# Nanobody mutants against a bAvd-like domain-containing protein

The target was a bAvd-like domain-containing protein from Candidatus Doudnabacteria.

Target sequence: MPITTPPQRNFETLNLPALQKLSSGFKLWNNYLPRIPRLIRYSLGEKISSLFIDILELLLIAGYSDKQNKLPILQKASIKLDLLKYFLQTAFELKAIDNNKLAALAVPLADVGRQLGGWLRDLAKQTPPN

Starting nanobody, numbered sequentially along the chain: QVQLVESGGGLVQAGDSLRLSCAASGRTDNLPLSGWFRQALGKEREFVAVITSEDGYTYYTDSVKGRFTISRDNAKNTVYLQMNSLKPEDTAVYYCARIEKFIFDAFLKEEGYDYWGQGTQVTVSS

Predicted complex (target, then binder):
Amino acid sequence: MPITTPPQRNFETLNLPALQKLSSGFKLWNNYLPRIPRLIRYSLGEKISSLFIDILELLLIAGYSDKQNKLPILQKASIKLDLLKYFLQTAFELKAIDNNKLAALAVPLADVGRQLGGWLRDLAKQTPPN
Amino acid sequence: QVQLVESGGGLVQAGDSLRLSCAASGRTDNLPLSGWFRQALGKEREFVAVITSEDGYTYYTDSVKGRFTISRDNAKNTVYLQMNSLKPEDTAVYYCARIEKFIFDAFLKEEGYDYWGQGTQVTVSS
Repeated sequence: MPITTPPQRNFETLNLPALQKLSSGFKLWNNYLPRIPRLIRYSLGEKISSLFIDILELLLIAGYSDKQNKLPILQKASIKLDLLKYFLQTAFELKAIDNNKLAALAVPLADVGRQLGGWLRDLAKQTPPN
Repeated sequence: QVQLVESGGGLVQAGDSLRLSCAASGRTDNLPLSGWFRQALGKEREFVAVITSEDGYTYYTDSVKGRFTISRDNAKNTVYLQMNSLKPEDTAVYYCARIEKFIFDAFLKEEGYDYWGQGTQVTVSS
């Protein structure tokens, strides 16, 4: 018989809304994947999927990390988010997704970017001068 | 070619509400985003809110979040901005705008929008 309930986590206000929005974006991207031409799907599409998963993973790991480990994890997530935006724009330019699909992904990803930028700024403030 | 016409501006007191409308006509297909911007006297035009045409996802600048609501009626080709709890700093000319050629994050800046309305004045006295 289980005898303990583990304590609830550290997901708090820091990461949950961004995780939810990024997860929604990833689910939406997976709805688009089957309609993307196969050659693009295996190259650019696979890279886009990988970036979504990497950022989700980094945000989850950051949510369980202490402050000194959190900053570099979030910096890496920010770089991967910029790559994701670039490759989604490329998918639109190659006509793998249309204008409406790009907009449907872009607006929540901009929201994730704003939240991530705020966290990076707040963590930088806690670093002493020098 | 798309024409956008704003309406609903006016003079109100702090704490009041206003609802702006933006009616679109012409070729309105393939316009994935509708946005509102505002320009106070002597300042640059700034982003206020955006809504996606098909799924209705919204995004707001921080200063209006919780007070302003963007919505759409696709059957009427009309986008609305409900402005509650108005403050003197909300005084500006409000412009609606639409994107035809989408570029990531460009929707936060006026340069990312292809079509603009004439603007409607909102004045909030203290």

All structures and binding effects described here were predicted by computation, and none was measured in an experiment.

## P32Y + F104H

Pairing P32Y in CDR1 with F104H in CDR3 gave a large predicted loss against the starting design, the initial reference. Binder P32 had rested on target N99, N100 and A103, while binder F104 lay against target K85, L88, L102, A106 and L109. Polar histidine may have suited that leucine-rich patch poorly, but the mutant could not be placed reliably, and neither swap was tested alone.

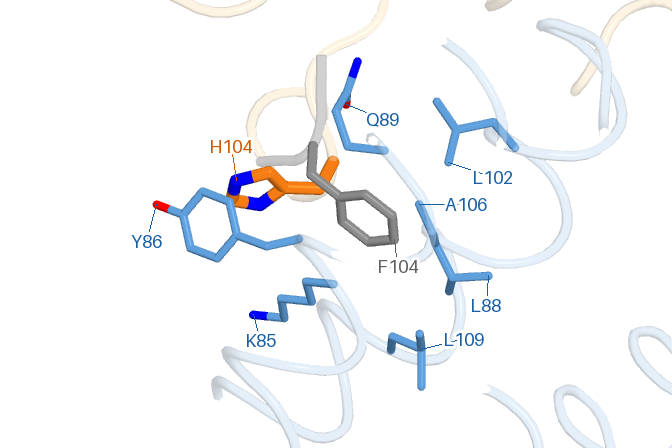
F104H, with the old side chain in gray, the new one in orange and target residues including K85, L88, L102 and L109 in blue. In every panel, a dashed line is a polar contact in that particular model; the text goes by what most predictions agree on, which may be fewer bonds.

## P32N + F104D

P32N + F104D was predicted to impair binding, so the reference stayed. No dependable model of the complex emerged. Burying aspartate's charge among the target leucines that had surrounded binder F104 would probably be costly, although removing the CDR1 proline may also have mattered.

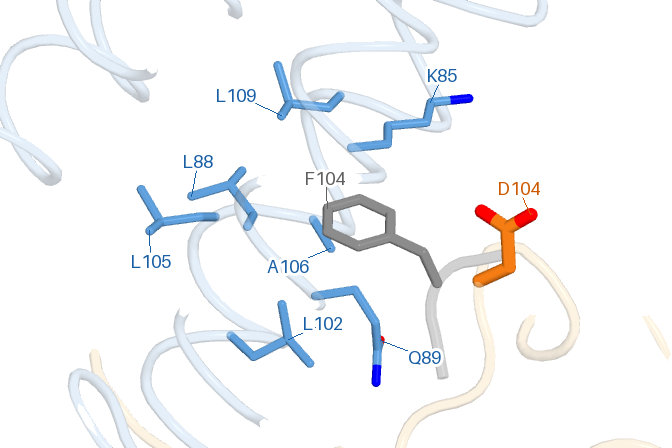
F104D beside target K85, L88, L102 and L109.

## T52W + E54Y

The CDR2 swaps T52W + E54Y were predicted to be severely damaging. In the reference, binder T52 touched target V107 and binder E54 touched target N100. The bulky aromatic replacements may have crowded this helical surface, though the mutant's position was too uncertain to show it.

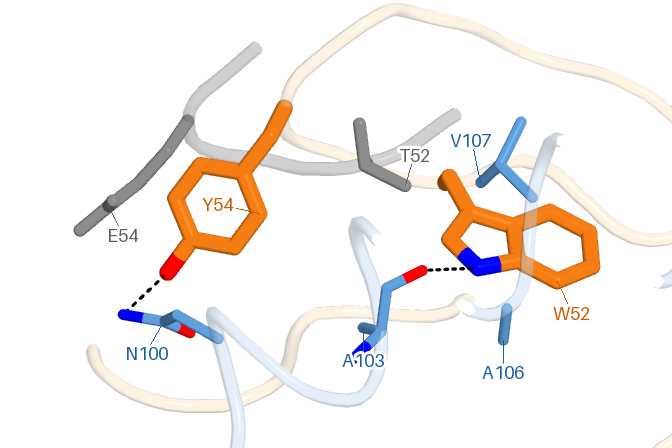
T52W + E54Y near target N100, A103, A106 and V107.

## L33K + Y57R

A large predicted loss followed L33K in CDR1 plus Y57R in CDR2. Binder L33 had grazed target A103 and V107, and binder Y57 had leaned on target V107 and P108. These nonpolar partners offered nothing to balance a positive charge, a plausible explanation that could not be checked without a trustworthy bound structure.

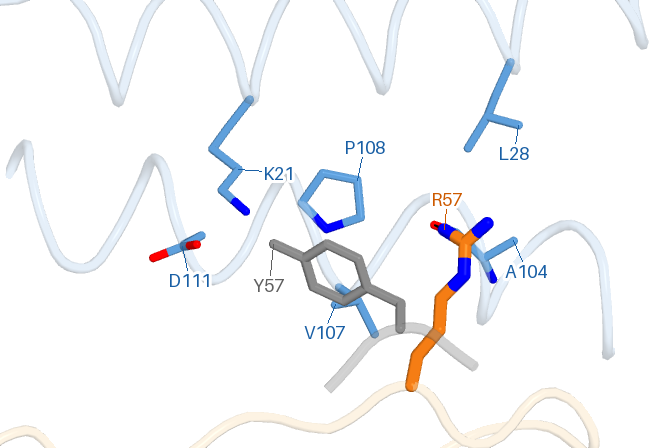
Y57R with target L28, A104, V107 and P108.

## L33Y

On its own, L33Y was predicted to impair binding severely. The binder's leucine had made only light contact with target A103 and V107, yet the tyrosine mutant had no convincing placement. The larger ring may have lacked room or disturbed CDR1.

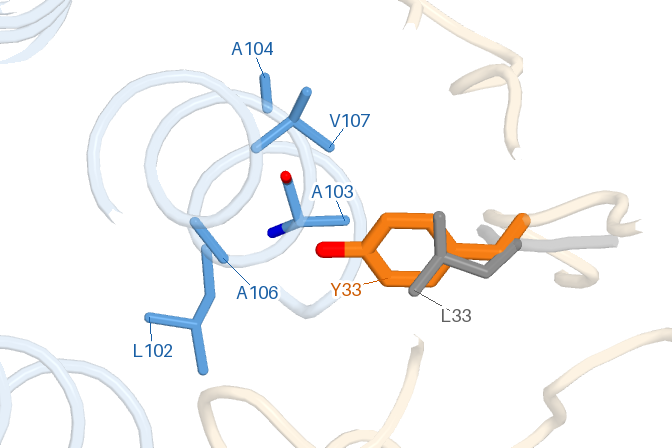
L33Y near target A103, A104 and V107.

## F102L

F102L in CDR3 brought a large predicted gain and became the reference. The binder's phenylalanine had contacted target L102, A103 and A106. Leucine kept target L102 and A103, gave up A106 and added a backbone hydrogen bond to target Q89.

New packing also appeared between binder T52 and target A103, binder Y57 and target A104, and binder F107 and target A106. This suggested that a smaller, still hydrophobic side chain let the surrounding loops settle more closely onto the alanine-rich helix.

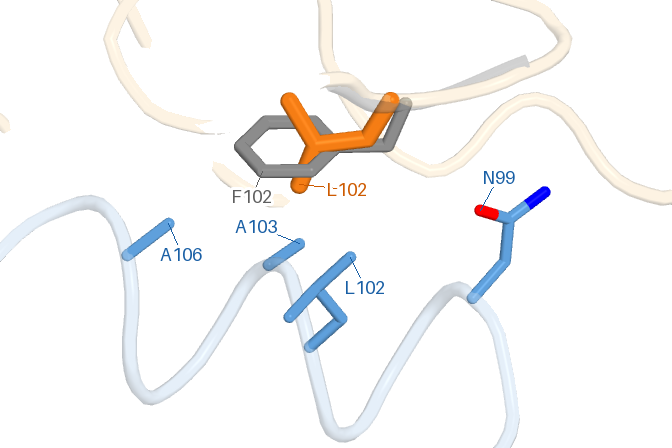
F102L beside target N99, L102, A103 and A106.

## T52S

Added to the F102L reference, T52S was predicted to be highly damaging. Binder T52 had sat against target A103 and V107, whereas serine only skimmed these residues and A104. Serine retains the hydroxyl but lacks threonine's methyl group, so lost nonpolar packing was the likely cause. A new contact between binder D55 and target A104 did not compensate.

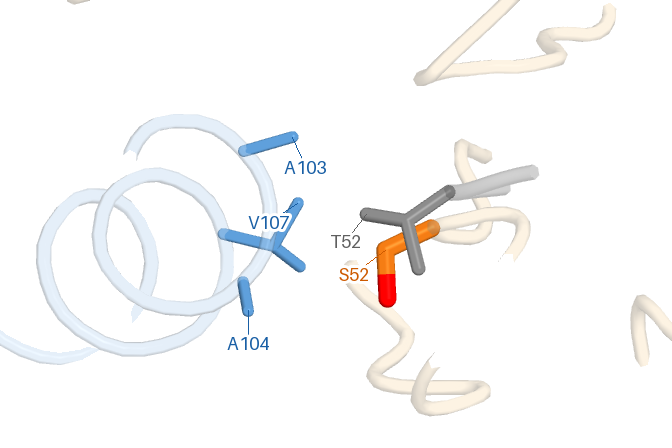
T52S with target A103, A104 and V107.

## P32G + T52N

Together, P32G + T52N produced a large predicted loss. In the reference, binder P32 met target N99 and binder T52 met target A103 and V107, but the mutant's contacts could not be assigned with confidence. Glycine may have loosened CDR1, and asparagine's amide may have been a poor match for the nonpolar surface facing CDR2.

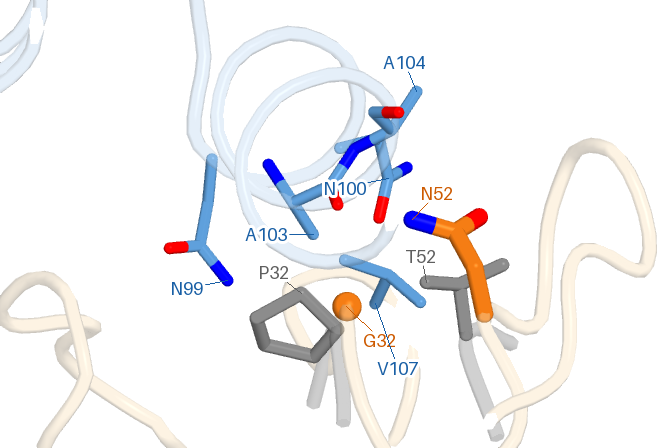
P32G + T52N near target N99, N100, A103 and V107.

## Y59R

The CDR2 swap Y59R was predicted to impair binding sharply. The binder's tyrosine had lain against target D111 and R114. Arginine still touched R114 and formed a hydrogen bond to the backbone of target A110, but it lost D111 and brought its positive charge close to that of R114. Repulsion and lost packing probably outweighed the new bond.

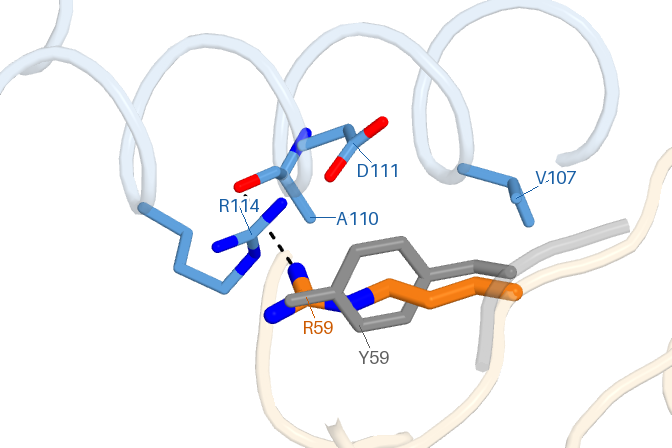
Y59R beside target V107, A110, D111 and R114.

## P32M

P32M alone led to a large predicted loss. Methionine preserved the binder's contact with target N99 and also reached target A103, so the contacts did not explain the result. One possibility was that proline's rigid ring held CDR1 in a useful shape.

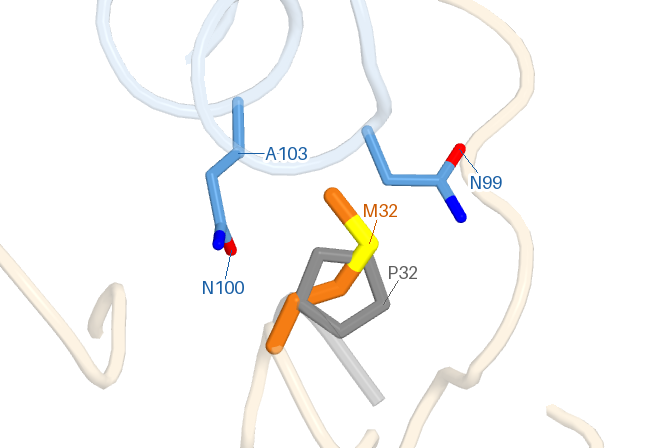
P32M with target N99, N100 and A103.

## I103W + F104W

The adjacent CDR3 swaps I103W + F104W were predicted to be very damaging. Binder position 103 only brushed target Q89 with either side chain. Binder W104 kept the phenylalanine's packing partners and added target L105, but the backbone hydrogen bond to target Q89 disappeared. Extra bulk from either tryptophan may have displaced the loop.

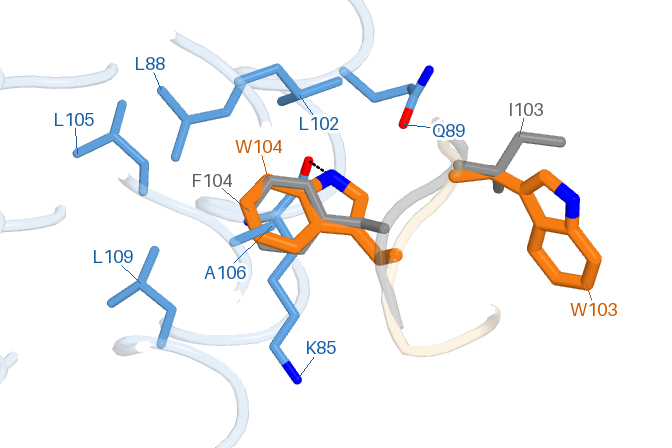
I103W + F104W beside target K85, L88, Q89, L102 and L105.

## L102V + F107V

L102V + F107V, both in CDR3, registered a predicted loss. Binder V102 still touched target L102 and A103 but lacked the backbone hydrogen bond to target Q89. Binder V107 retained target A106 and V107 while falling short of A110.

Elsewhere, binder T52 lost its packing with target A103 and V107, as did binder Y59 with target R114, and binder E54 approached the like-charged target D98. Binder P32 and L33 gained target A103 and V107, respectively. The shorter side chains seemed to have shifted the nanobody at the expense of CDR2.

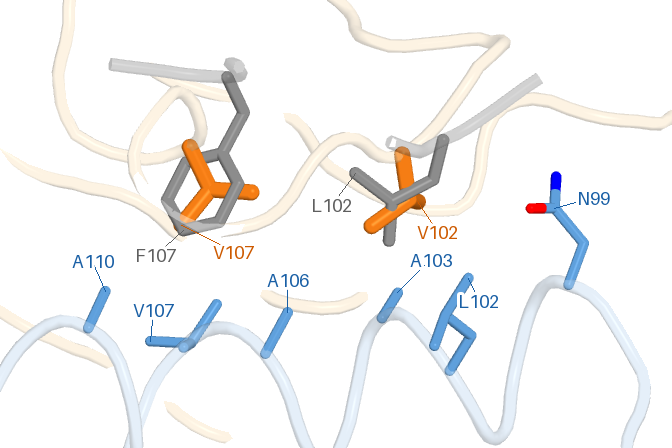
L102V + F107V near target L102, A103, A106, V107 and A110.

## Y57I + F104M

Y57I + F104M was predicted to improve binding, and both swaps joined F102L in the reference. Binder I57 held on to target A104 and V107 but dropped the tyrosine's contact with target L28. Binder M104 kept target K85, L102 and A106, gave up L88 and L109, and now packed against target Q89 while preserving the backbone hydrogen bond to it.

Slimmer hydrophobic side chains may have fitted these surfaces more comfortably than aromatic rings. The gain could not be assigned to either swap alone.

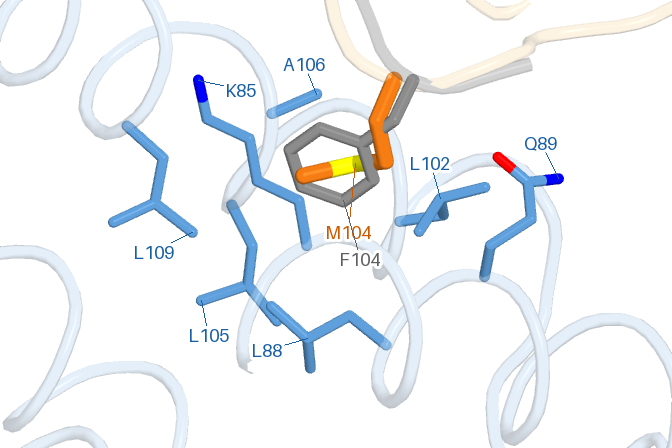
F104M among target K85, L88, Q89, L102 and A106.

## N30G + T52S

Against the updated reference, N30G + T52S was predicted to be damaging. Binder N30 in CDR1 had formed a hydrogen bond to target N99, which glycine hardly reached. Binder S52 lost threonine's contact with target A103 and found no stable partner, although binder D55 again picked up target A104. The result agreed with T52S alone and left the cost of N30G uncertain.

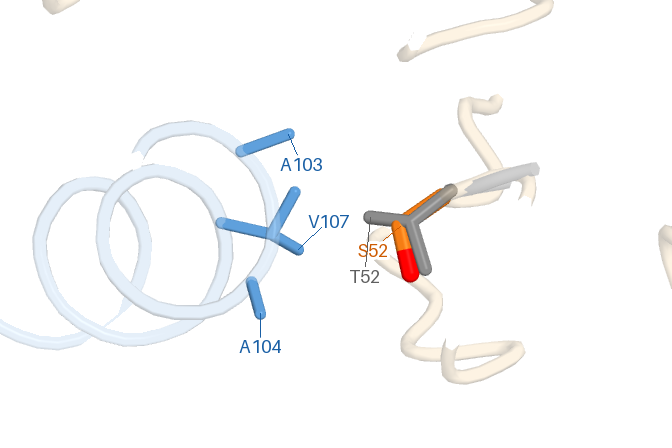
T52S near target A103, A104 and V107.

## P32E

A predicted loss came with P32E. Glutamate extended the binder's contact from target N99 to N100 and A103, but the hydrogen bond between binder N30 and target N99 vanished. As with methionine, a longer reach did not help, consistent with proline organizing the loop.

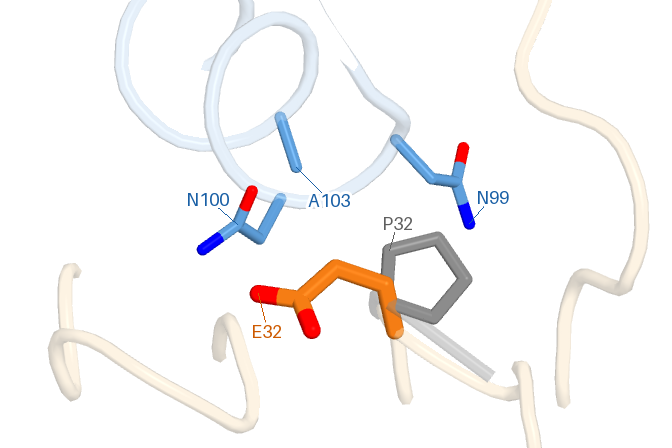
P32E beside target N99, N100 and A103.

## I57Y + D105I

I57Y + D105I was predicted to impair binding. The restored binder Y57 touched target A104 and V107, just as isoleucine had. In CDR3, binder D105 had packed against target K85 and formed a salt bridge with it, whereas I105 made no lasting contact.

Binder M104 gained target L88, and binder V50 lost target V107. The missing salt bridge was a likely contributor, though an effect of the tyrosine could not be excluded.

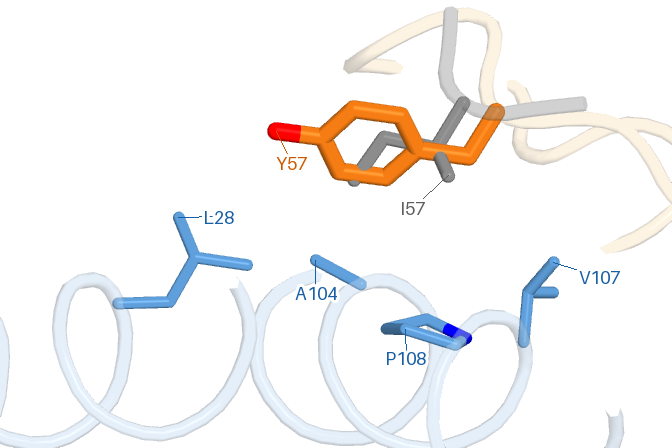
I57Y with target L28, A104, V107 and P108.

## P32Q + T52P

For P32Q + T52P, the predicted loss was large, and the reference stood. Binder Q32 still touched target N99, but binder P52 lost threonine's hold on target A103. The hydrogen bond from binder N30 to target N99 disappeared, while one formed between binder E54 and target N100. Removing a proline from CDR1 and introducing one into CDR2 may have reshaped both loops.

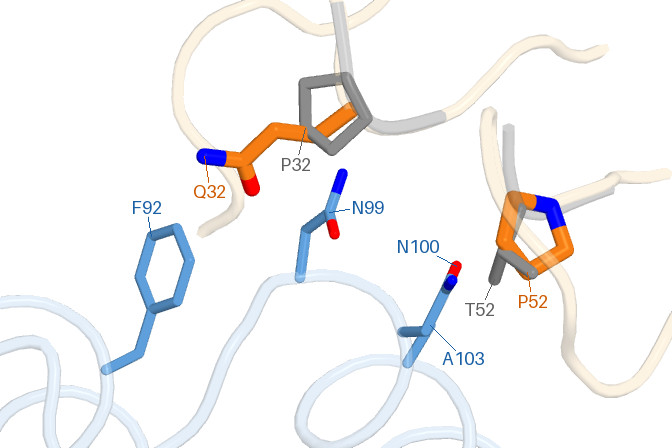
P32Q + T52P, with the old binder superposed on the new pose, near target F92, N99, N100 and A103.

## Final design: Y57I + F102L + F104M

The best design carried Y57I + F102L + F104M. It showed a large predicted gain over the start, and its interface was modelled with confidence.

Final sequence: QVQLVESGGGLVQAGDSLRLSCAASGRTDNLPLSGWFRQALGKEREFVAVITSEDGITYYTDSVKGRFTISRDNAKNTVYLQMNSLKPEDTAVYYCARIEKLIMDAFLKEEGYDYWGQGTQVTVSS

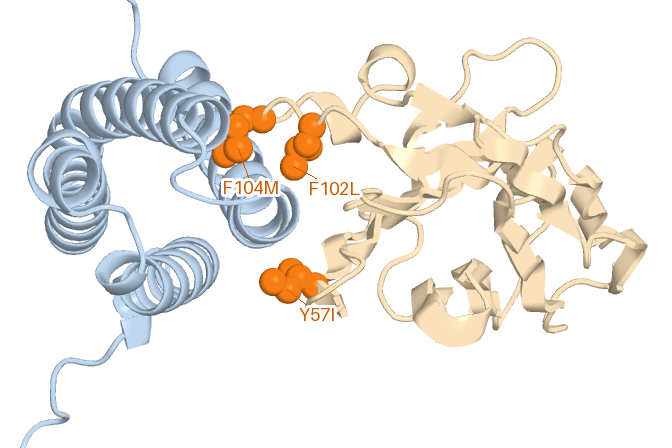
The whole final complex, with the target in pale blue, the binder in pale orange and side chains that differ from the start as orange spheres.

## What this target wanted from a binder

The predictions favored medium-sized hydrophobic side chains against the target helix bearing L102, A103, A104, A106 and V107. Leucine at binder position 102 had the clearest support, while binder I57 and M104 were favored as a pair. The preferred CDR3 also kept backbone hydrogen bonds to target Q89, an acidic binder D105 opposite target K85, and an aromatic binder F107 reaching target A110.

In the other binder loops, the predictions favored proline at 32, leucine at 33, threonine at 52 and tyrosine at 59, the last facing target D111 and R114. The best design also had a hydrogen bond from binder N30 to target N99.

Single swaps argued against replacing binder P32, placing tyrosine at 33, trimming T52 to serine or putting a positive charge beside target R114. Paired swaps argued more tentatively against histidine, aspartate or tryptophan at binder position 104, and against valine at 102 and 107. Overall, the predictions appeared to reward a close fit and preserved loop shape more than side chains that simply reached more of the target.